The target was a CYTH domain-containing protein from Kiloniella. Its binding site spanned several strands, a neighboring helix and nearby loops, and combined hydrophobic side chains with charged ones.

Target sequence: MPIENEYKFALHDPEGKLEARLLASDYFRVAIRQGYIRKGARIREWRDLQAQSIRYIFTYKQRVDDDVIEIETDISEDDFNRLWSVREYDVTKIRFKFIIDDVTWDVDFLKQDGKTYFSLAEVELPENQRTVPTPPDLIKDYVLGGTGRHDKTLSNKRLLHVEYAKQVEAAFIAGEDAVRELVSTYQVT

Starting design, an 87-residue minibinder: MSEEEKVKEKVKRFMKEIDRLYEKLEKFEGGENAEEAKEALKALKELLERLAKNINEEKAKFYDALIDIFREIAKELIEEIAEELKK

Computed backbone of the complex, before any changes:
């Protein structure tokens, strides 16, 4: 089972210039609706905006010792809609994907009522890499700061709560001390 | 009985439990919430049926935990409808 080594960056795009630039590009983009059912069980509508195709996916993740085991399967639109009604939480986002120097970057714009309320970039690193990845020129001017593989600060599960996402953005703008204080006082709601 | 066989039997019992809950909801007068609960139970059943084809000894405990999550969801759906009928 592979061990995920993921780094995330909080982005500051208050005027929507980065998002508009990416929308005008030919980069791969997908519209995602993700519902959290219980614990590690979740469903996702994955709408490929270039191919104009839709996948509906069920995912269950469970930690076994030091590893995370994942079960993933395609489901029908009807099953997605039926399970959507029992979700506890959801997140809607648009994801752009691009490859720079053989590294895949995802840039996500989290949406509420059609409006972006938080932006982040994600990169999957080789398992043994411990260095902080350098943001590419495409996004570097928007970067506030980042988190490594064990830091849940920029997780989708937390950022789906809009008030929390606002606090995170403000903390990253204020600097590392504010981020550390936010992390130390985080309460699951 | 192997862990794989134990989990497969648990799936069968869950399927019967879902059928009983579905029949119980069929007897209620129609309401949007009751219909949504019936559709959700059907989706849980069908999804678990597909996943059960992949149960093996190595992952038996993993599937066992997933069945418990589905049972919890089914129980919550029925409790919500029962509370609404008391109003």
């Amino acid at each position: 089972m592979p061990i995920e080594n993921e780094y995330k960056f909080a982005l500051h795009d208050p005027e929507g210039k980065l998002e508009a630039r990416l929308l005008a590009s030919d980069y791969f983009r997908v519209a995602i609706r993700q519902g959290y059912i219980r614990k590690g069980a979740r469903i996702r509508e994955w709408r490929d905006l270039q191919a104009q195709s839709i996948r509906y996916i069920f995912t269950y993740k469970q930690r076994v010792d030091d590893d995370v085991i994942e079960i993933e399967t395609d489901i029908s639109e009807d099953d997605f809609n039926r399970l959507w009604s029992v979700r506890e939480y959801d997140v809607t986002k648009i994801r752009f994907k691009f490859i720079i120097d053989d590294v895949t970057w995802d840039v996500d714009f989290l949406k509420q009522d059609g409006k972006t309320y938080f932006s982040l970039a994600e990169v999957e690193l080789p398992e043994n890499q411990r260095t902080v990845p350098t943001p590419p020129d495409l996004i570097k001017d928007y970067v506030l700061g980042g988190t490594g593989r064990h830091d849940k600060t920029l997780s989708n599960k937390r950022l789906l709560h809009v008030e929390y996402a606002k606090q995170v953005e403000a903390a990253f703008i204020a600097g590392e001390d504010a981020v550390r204080e936010l992390v130390s006082t985080y309460q699951v709601t | 009985m192997s862990e794989e066989e134990k989990v497969k039997e648990k799936v069968k019992r869950f399927m019967k439990e879902i059928d009983r809950l579905y029949e119980k909801l069929e007897k209620f007068e129609g309401g949007e919430n009751a219909e949504e609960a019936k559709e959700a139970l059907k989706a849980l059943k069908e999804l678990l049926e597909r996943l059960a084809k992949n149960i093996n000894e190595e992952k038996a405990k993993f599937y066992d935990a997933l069945i418990d999550i589905f049972r919890e969801i089914a129980k919550e759906l029925i409790e919500e409808i029962a509370e609404e009928l008391k109003k």

At the start, the binder's second helix lay against target Asp79, Arg82, Leu83 and Val86, while its third helix mostly covered the strands, including target Ile37, Arg38, Phe58, Tyr60 and Ile71. Every structure and outcome described here was computed, and none was measured. Each step made one substitution in the current lead, meaning the best design up to that point, and was judged against it.

## Step 1: Glu39Ile

Predicted affinity was lower with Glu39Ile, and the starting design remained the current lead. In the binder's second helix, Glu39 had rested against target Arg82 and formed a salt bridge with it. The variant could not be placed reliably on the target, so its contacts were unknown, but isoleucine's inability to pair with a positive charge is a likely cause.

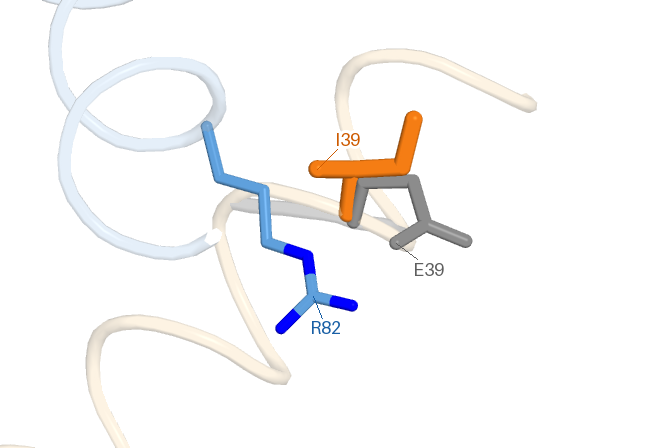
Glu39Ile is overlaid on the earlier design's pose beside target Arg82, with the old side chain gray, the new one orange and the target residue blue. Each close-up shows one of several predicted models, with close polar atoms joined by dashes; the text follows the consensus of the predictions, so the two can differ.

## Step 2: Glu36Ile

Glu36Ile came out ahead in the prediction and was carried forward. Glu36, also in the second helix, had only grazed target Ser85, whereas isoleucine packed against it. Elsewhere, binder Glu80 gained a salt bridge to target Arg38. A nonpolar side chain sheds water more easily than a carboxylate, which may have helped this edge of the interface close up.

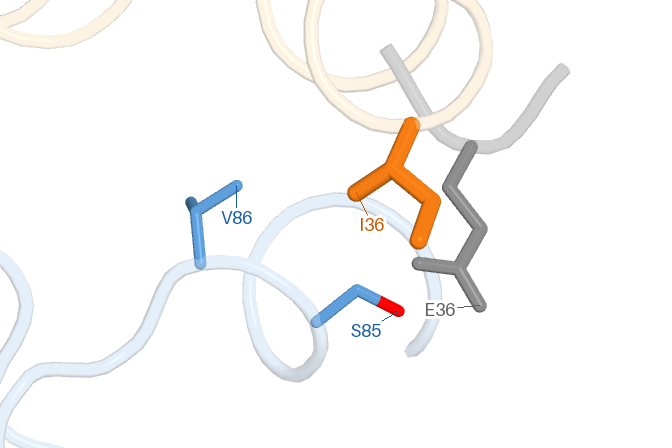
Glu36Ile is shown with target Ser85 and Val86.

## Step 3: Arg50Asn

Arg50Asn was expected to reduce affinity sharply and was discarded. From the second helix, Arg50 had formed a salt bridge with target Asp79; with asparagine, no dependable binding arrangement emerged. Asparagine is both neutral and much shorter, so the loss could reflect reach as well as charge.

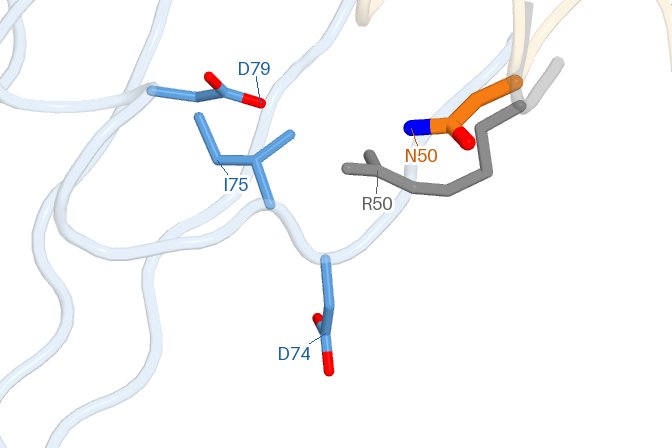
Arg50Asn is superimposed on the earlier pose near target Asp74, Ile75 and Asp79.

## Step 4: Ala43Ser

Ala43Ser was computed to be strongly unfavorable, leaving the current lead in place. Ala43 had nestled among target Asp79, Arg82 and Leu83, where the binder's second helix met the target's helix. The serine variant had no trustworthy pose. Serine adds only a hydroxyl, but burying that group without a hydrogen-bond partner is costly, and this may have been the problem.

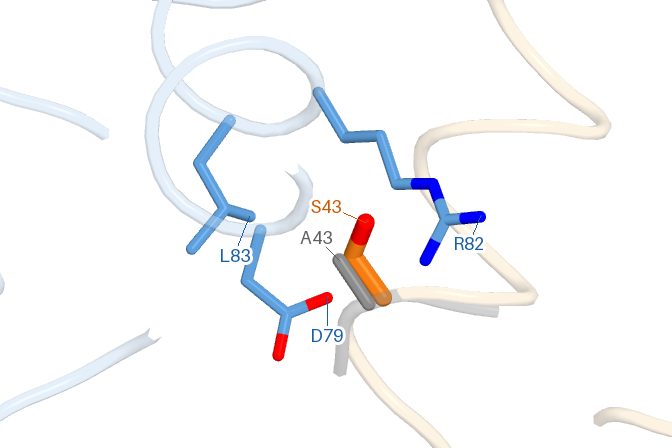
Ala43Ser is laid onto the earlier pose among target Asp79, Arg82 and Leu83.

## Step 5: Leu77Met

With Leu77Met the design came out behind in the prediction, so leucine stayed. In the third helix, Leu77 had made a hydrophobic contact with target Val86, while the variant's placement was uncertain. Methionine is also hydrophobic, but it is unbranched and more flexible, which suggests that leucine's shape mattered.

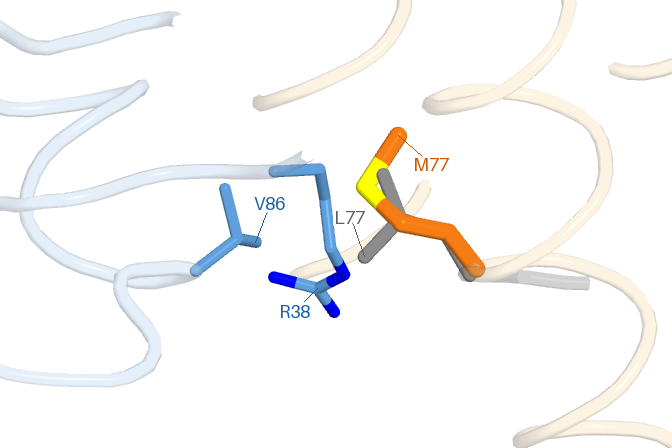
Leu77Met appears alongside target Arg38 and Val86.

## Step 6: Ile73Trp

Ile73Trp was predicted to be very harmful and was not kept. Ile73 had pressed from the third helix onto target Ile37 and Arg38, and the tryptophan version yielded no convincing complex. The bulky indole ring probably needed more room than the gap between helix and strand allowed.

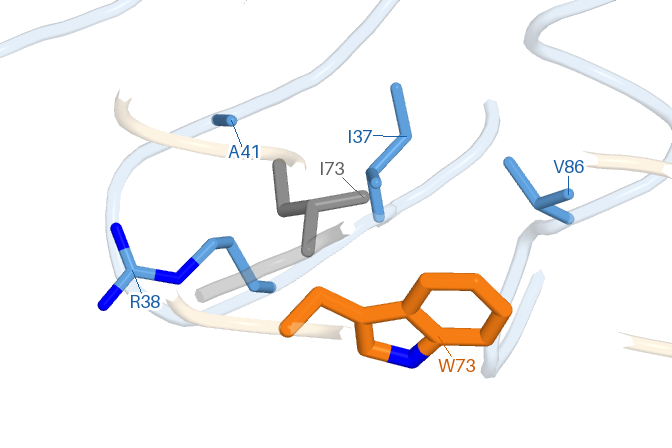
Ile73Trp is drawn with target Ile37, Arg38, Ala41 and Val86.

## Step 7: Tyr63Ser

Tyr63Ser left predicted affinity about the same, and the current lead kept its tyrosine. In the third helix, Tyr63 had leaned on target Ile71, whereas serine found no consistent partner. Binder Ala43 also lost touch with target Asp79, as did binder Leu66 with target Tyr60. These contacts apparently contributed little overall, a reminder that touching the target does not make a residue essential.

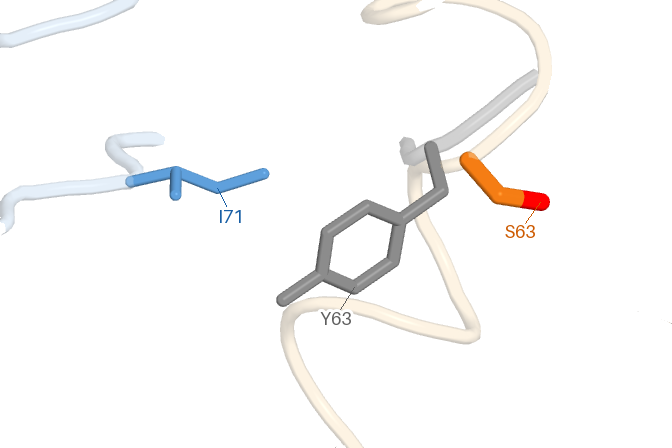
Tyr63Ser is shown next to target Ile71.

## Step 8: Ile73Thr

Predicted affinity was far lower for Ile73Thr, which was set aside. Isoleucine's packing against target Ile37 and Arg38 gave way to a complex too uncertain to interpret. Threonine branches as isoleucine does but is smaller and more polar, so it plausibly offered too little hydrophobic surface.

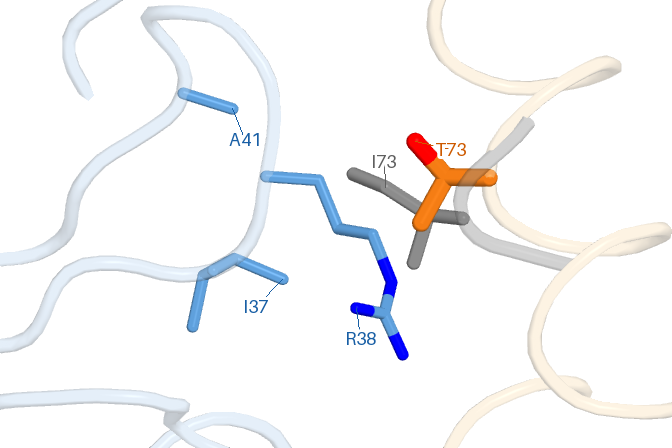
Ile73Thr is pictured with target Ile37, Arg38 and Ala41.

## Step 9: Leu47Phe

Leu47Phe fell far behind in the prediction and was dropped. Leu47, in the second helix, had sat against target Phe58, but the variant found no reliable fit. Although two aromatic rings can pack well, they need suitable space and orientation, and the larger, flat phenylalanine may have had neither.

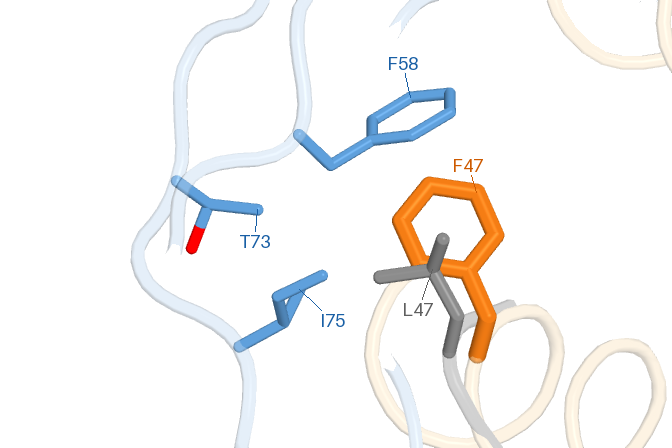
Leu47Phe is overlaid on the earlier pose with target Phe58, Thr73 and Ile75.

## Step 10: Ala43Arg

A large reduction in affinity was expected from Ala43Arg, so alanine was retained. Arginine might seem a natural partner for target Asp79, yet the variant could not be positioned with confidence. The space that held alanine's methyl group was probably too small, and target Arg82 presented a like charge close by.

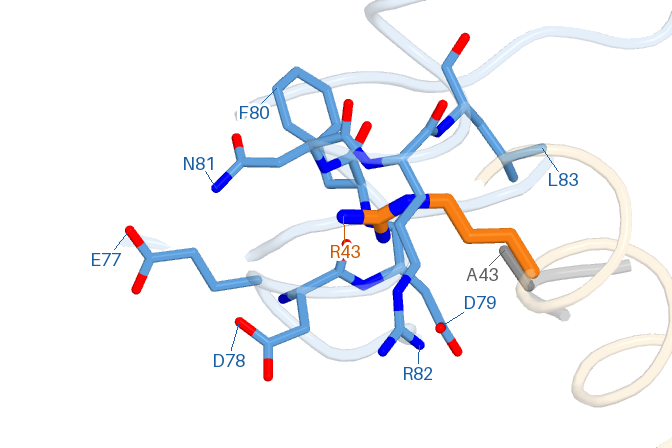
Ala43Arg is placed on the earlier pose beside the target stretch from Glu77 to Leu83.

## Step 11: Glu80Arg

Glu80Arg was computed to be highly unfavorable, and the current lead was unchanged. In the third helix, Glu80 had formed a salt bridge with target Arg38; the variant had no well-defined pose. A bulky guanidinium group may have been hard to accommodate near another arginine in this design, though that would not prove the salt bridge itself was needed.

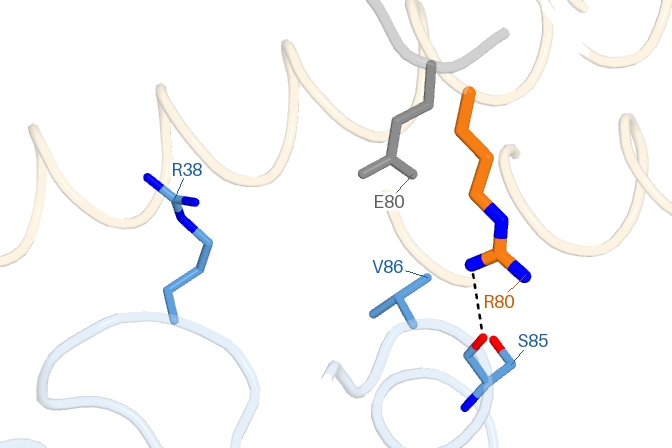
Glu80Arg is shown with target Arg38, Ser85 and Val86.

## Step 12: Phe62Asp

Phe62Asp was expected to enhance affinity, and it joined Glu36Ile in the current lead. From the third helix, Phe62 had contacted target Tyr60, Ile69 and Ile71, while aspartate reached only the isoleucines. Binder Leu66 picked up packing against target Phe58 and Ile71, and binder Ala43 lost its contact with target Asp79. Removing the ring may have let the helix settle differently on the strands, but the contacts did not explain why an acid should suit this spot.

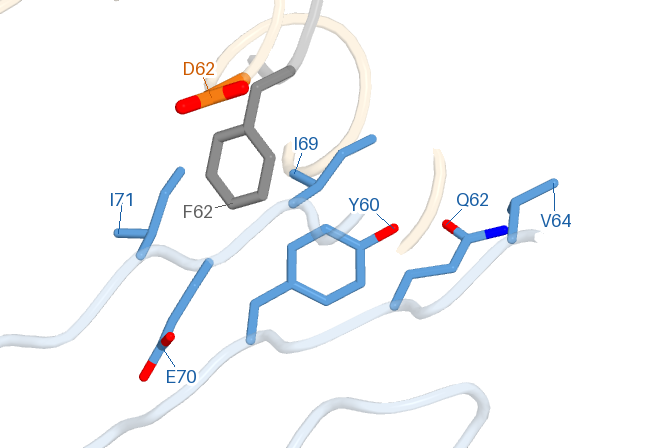
Phe62Asp is drawn among target residues including Tyr60, Gln62, Ile69 and Ile71.

## Step 13: Glu46Asn

Predicted affinity was higher with Glu46Asn, which was also carried forward. In the second helix, Glu46 had formed a salt bridge with target Arg82 while lying near the like charge of target Asp79. Asparagine instead hydrogen-bonded to Asp79 and packed against it, so the neutral amide probably turned a repulsion into an attraction.

The surroundings shifted too. Binder Lys42 came to rest on target Arg82, and binder Ala43 regained target Asp79. Meanwhile, binder Arg50 lost its salt bridge to that aspartate, and binder Leu44 and Glu76 stopped packing against target Leu83 and Arg38, respectively. Arg50's value therefore seemed to go beyond that particular salt bridge.

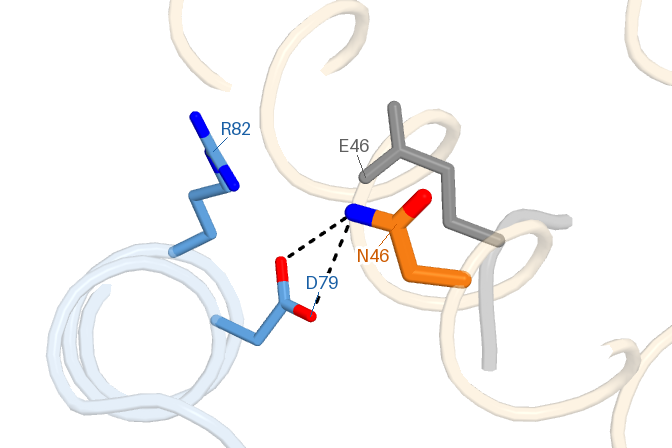
Glu46Asn appears with target Asp79 and Arg82.

## Step 14: Ala43Asn

Ala43Asn was predicted to be severely harmful and was rejected. Alanine had again been tucked against target Asp79, Arg82 and Leu83, and asparagine gave no credible bound structure. Serine, arginine and asparagine are all larger and more polar than alanine, so their results together pointed to a tight space suited to a methyl group.

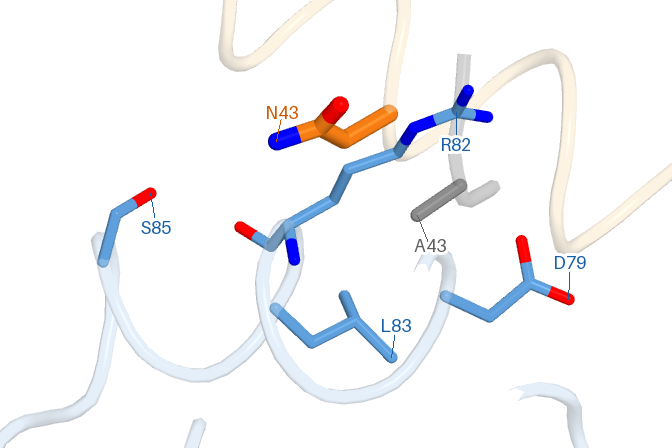
Ala43Asn is pictured with target Asp79, Arg82, Leu83 and Ser85.

## Step 15: Ala65Leu

Ala65Leu was predicted to be harmless but no real help, and it was not adopted. Ala65, in the third helix, had just brushed target Tyr60, and leucine packed against it more fully. The extra contact brought no evident benefit, perhaps because it lay at the margin of the interface.

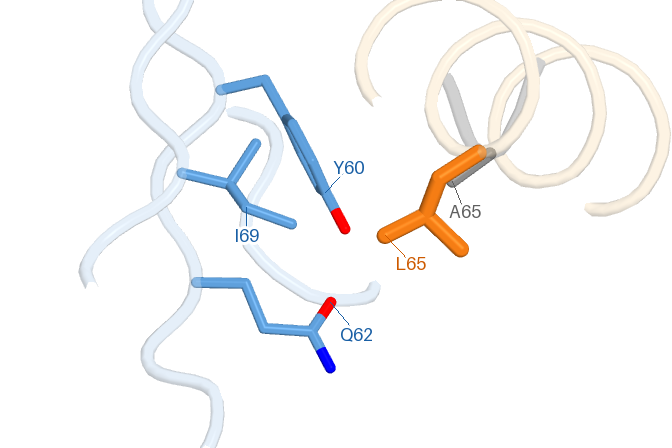
Ala65Leu is shown near target Tyr60, Gln62 and Ile69.

## Step 16: Ile73Leu

Ile73Leu came out about level in the prediction, so the current lead kept isoleucine. Leucine preserved the contact with target Arg38 and exchanged target Ile37 for Val86. Set beside tryptophan and threonine, this suggested that the position needed a medium-sized hydrophobic side chain, with some freedom in its branching.

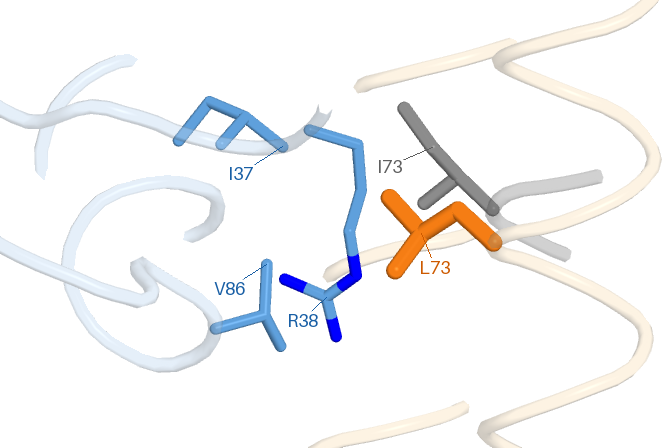
Ile73Leu is drawn with target Ile37, Arg38 and Val86.

## Step 17: Glu80Lys

Glu80Lys was computed to be roughly neutral and was not taken up. The salt bridge to target Arg38 disappeared, and lysine made no lasting contact with the target. Neither losing that bridge nor reversing the charge could therefore fully explain the Glu80Arg result. Arginine's shape may have mattered, or the two substitutions adopted in between may have made the design more tolerant.

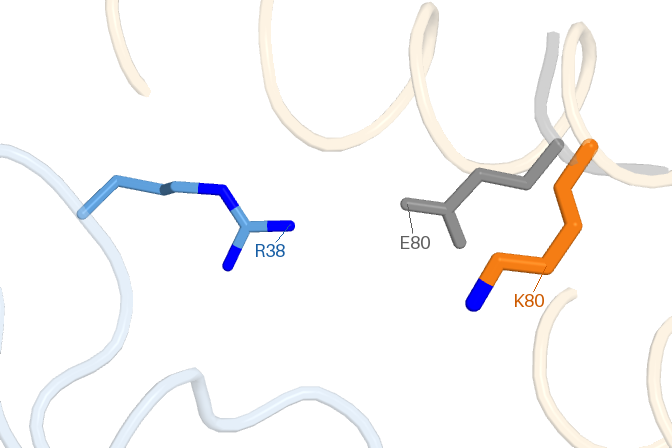
Glu80Lys is shown beside target Arg38.

## The final design and what the target favored

The best design overall was Glu36Ile + Glu46Asn + Phe62Asp, with a confidently modelled interface and far higher predicted affinity than the starting design.

Final sequence: MSEEEKVKEKVKRFMKEIDRLYEKLEKFEGGENAEIAKEALKALKNLLERLAKNINEEKAKDYDALIDIFREIAKELIEEIAEELKK

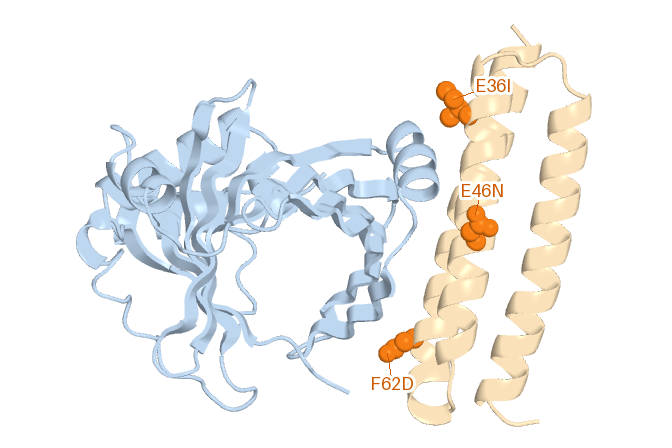
The whole final complex is shown with the target pale blue, the binder pale orange and the side chains from Glu36Ile + Glu46Asn + Phe62Asp as orange spheres.

Along the binder's second helix, the predictions favored a close fit with well-matched polar groups. Position 43 called for tiny alanine, position 39 for glutamate facing target Arg82, and position 46 for a neutral amide in place of an acid beside target Asp79. Isoleucine was preferred to glutamate at position 36. Position 50 did much better with long arginine, which in the final model hydrogen-bonded to the backbone of target Asp74.

For hydrophobic packing, the predictions favored medium-sized, branched side chains: binder Leu47 on target Phe58, binder Leu77 on target Val86, and isoleucine or leucine at binder position 73 against target Arg38. Binder Leu66, Ile69 and Phe70 also lay on the site, though they were never varied. Aromatic rings appeared dispensable at binder position 62, where aspartate came out ahead, and at position 63, while extra bulk at 65 added little.

The predictions argued most strongly against larger polar residues at binder position 43, phenylalanine at 47, asparagine at 50, oversized or polar residues at 73 and, in the one background tested, arginine at 80. Overall, they favored preserving the snug aliphatic center of the interface while adjusting charge and packing around it.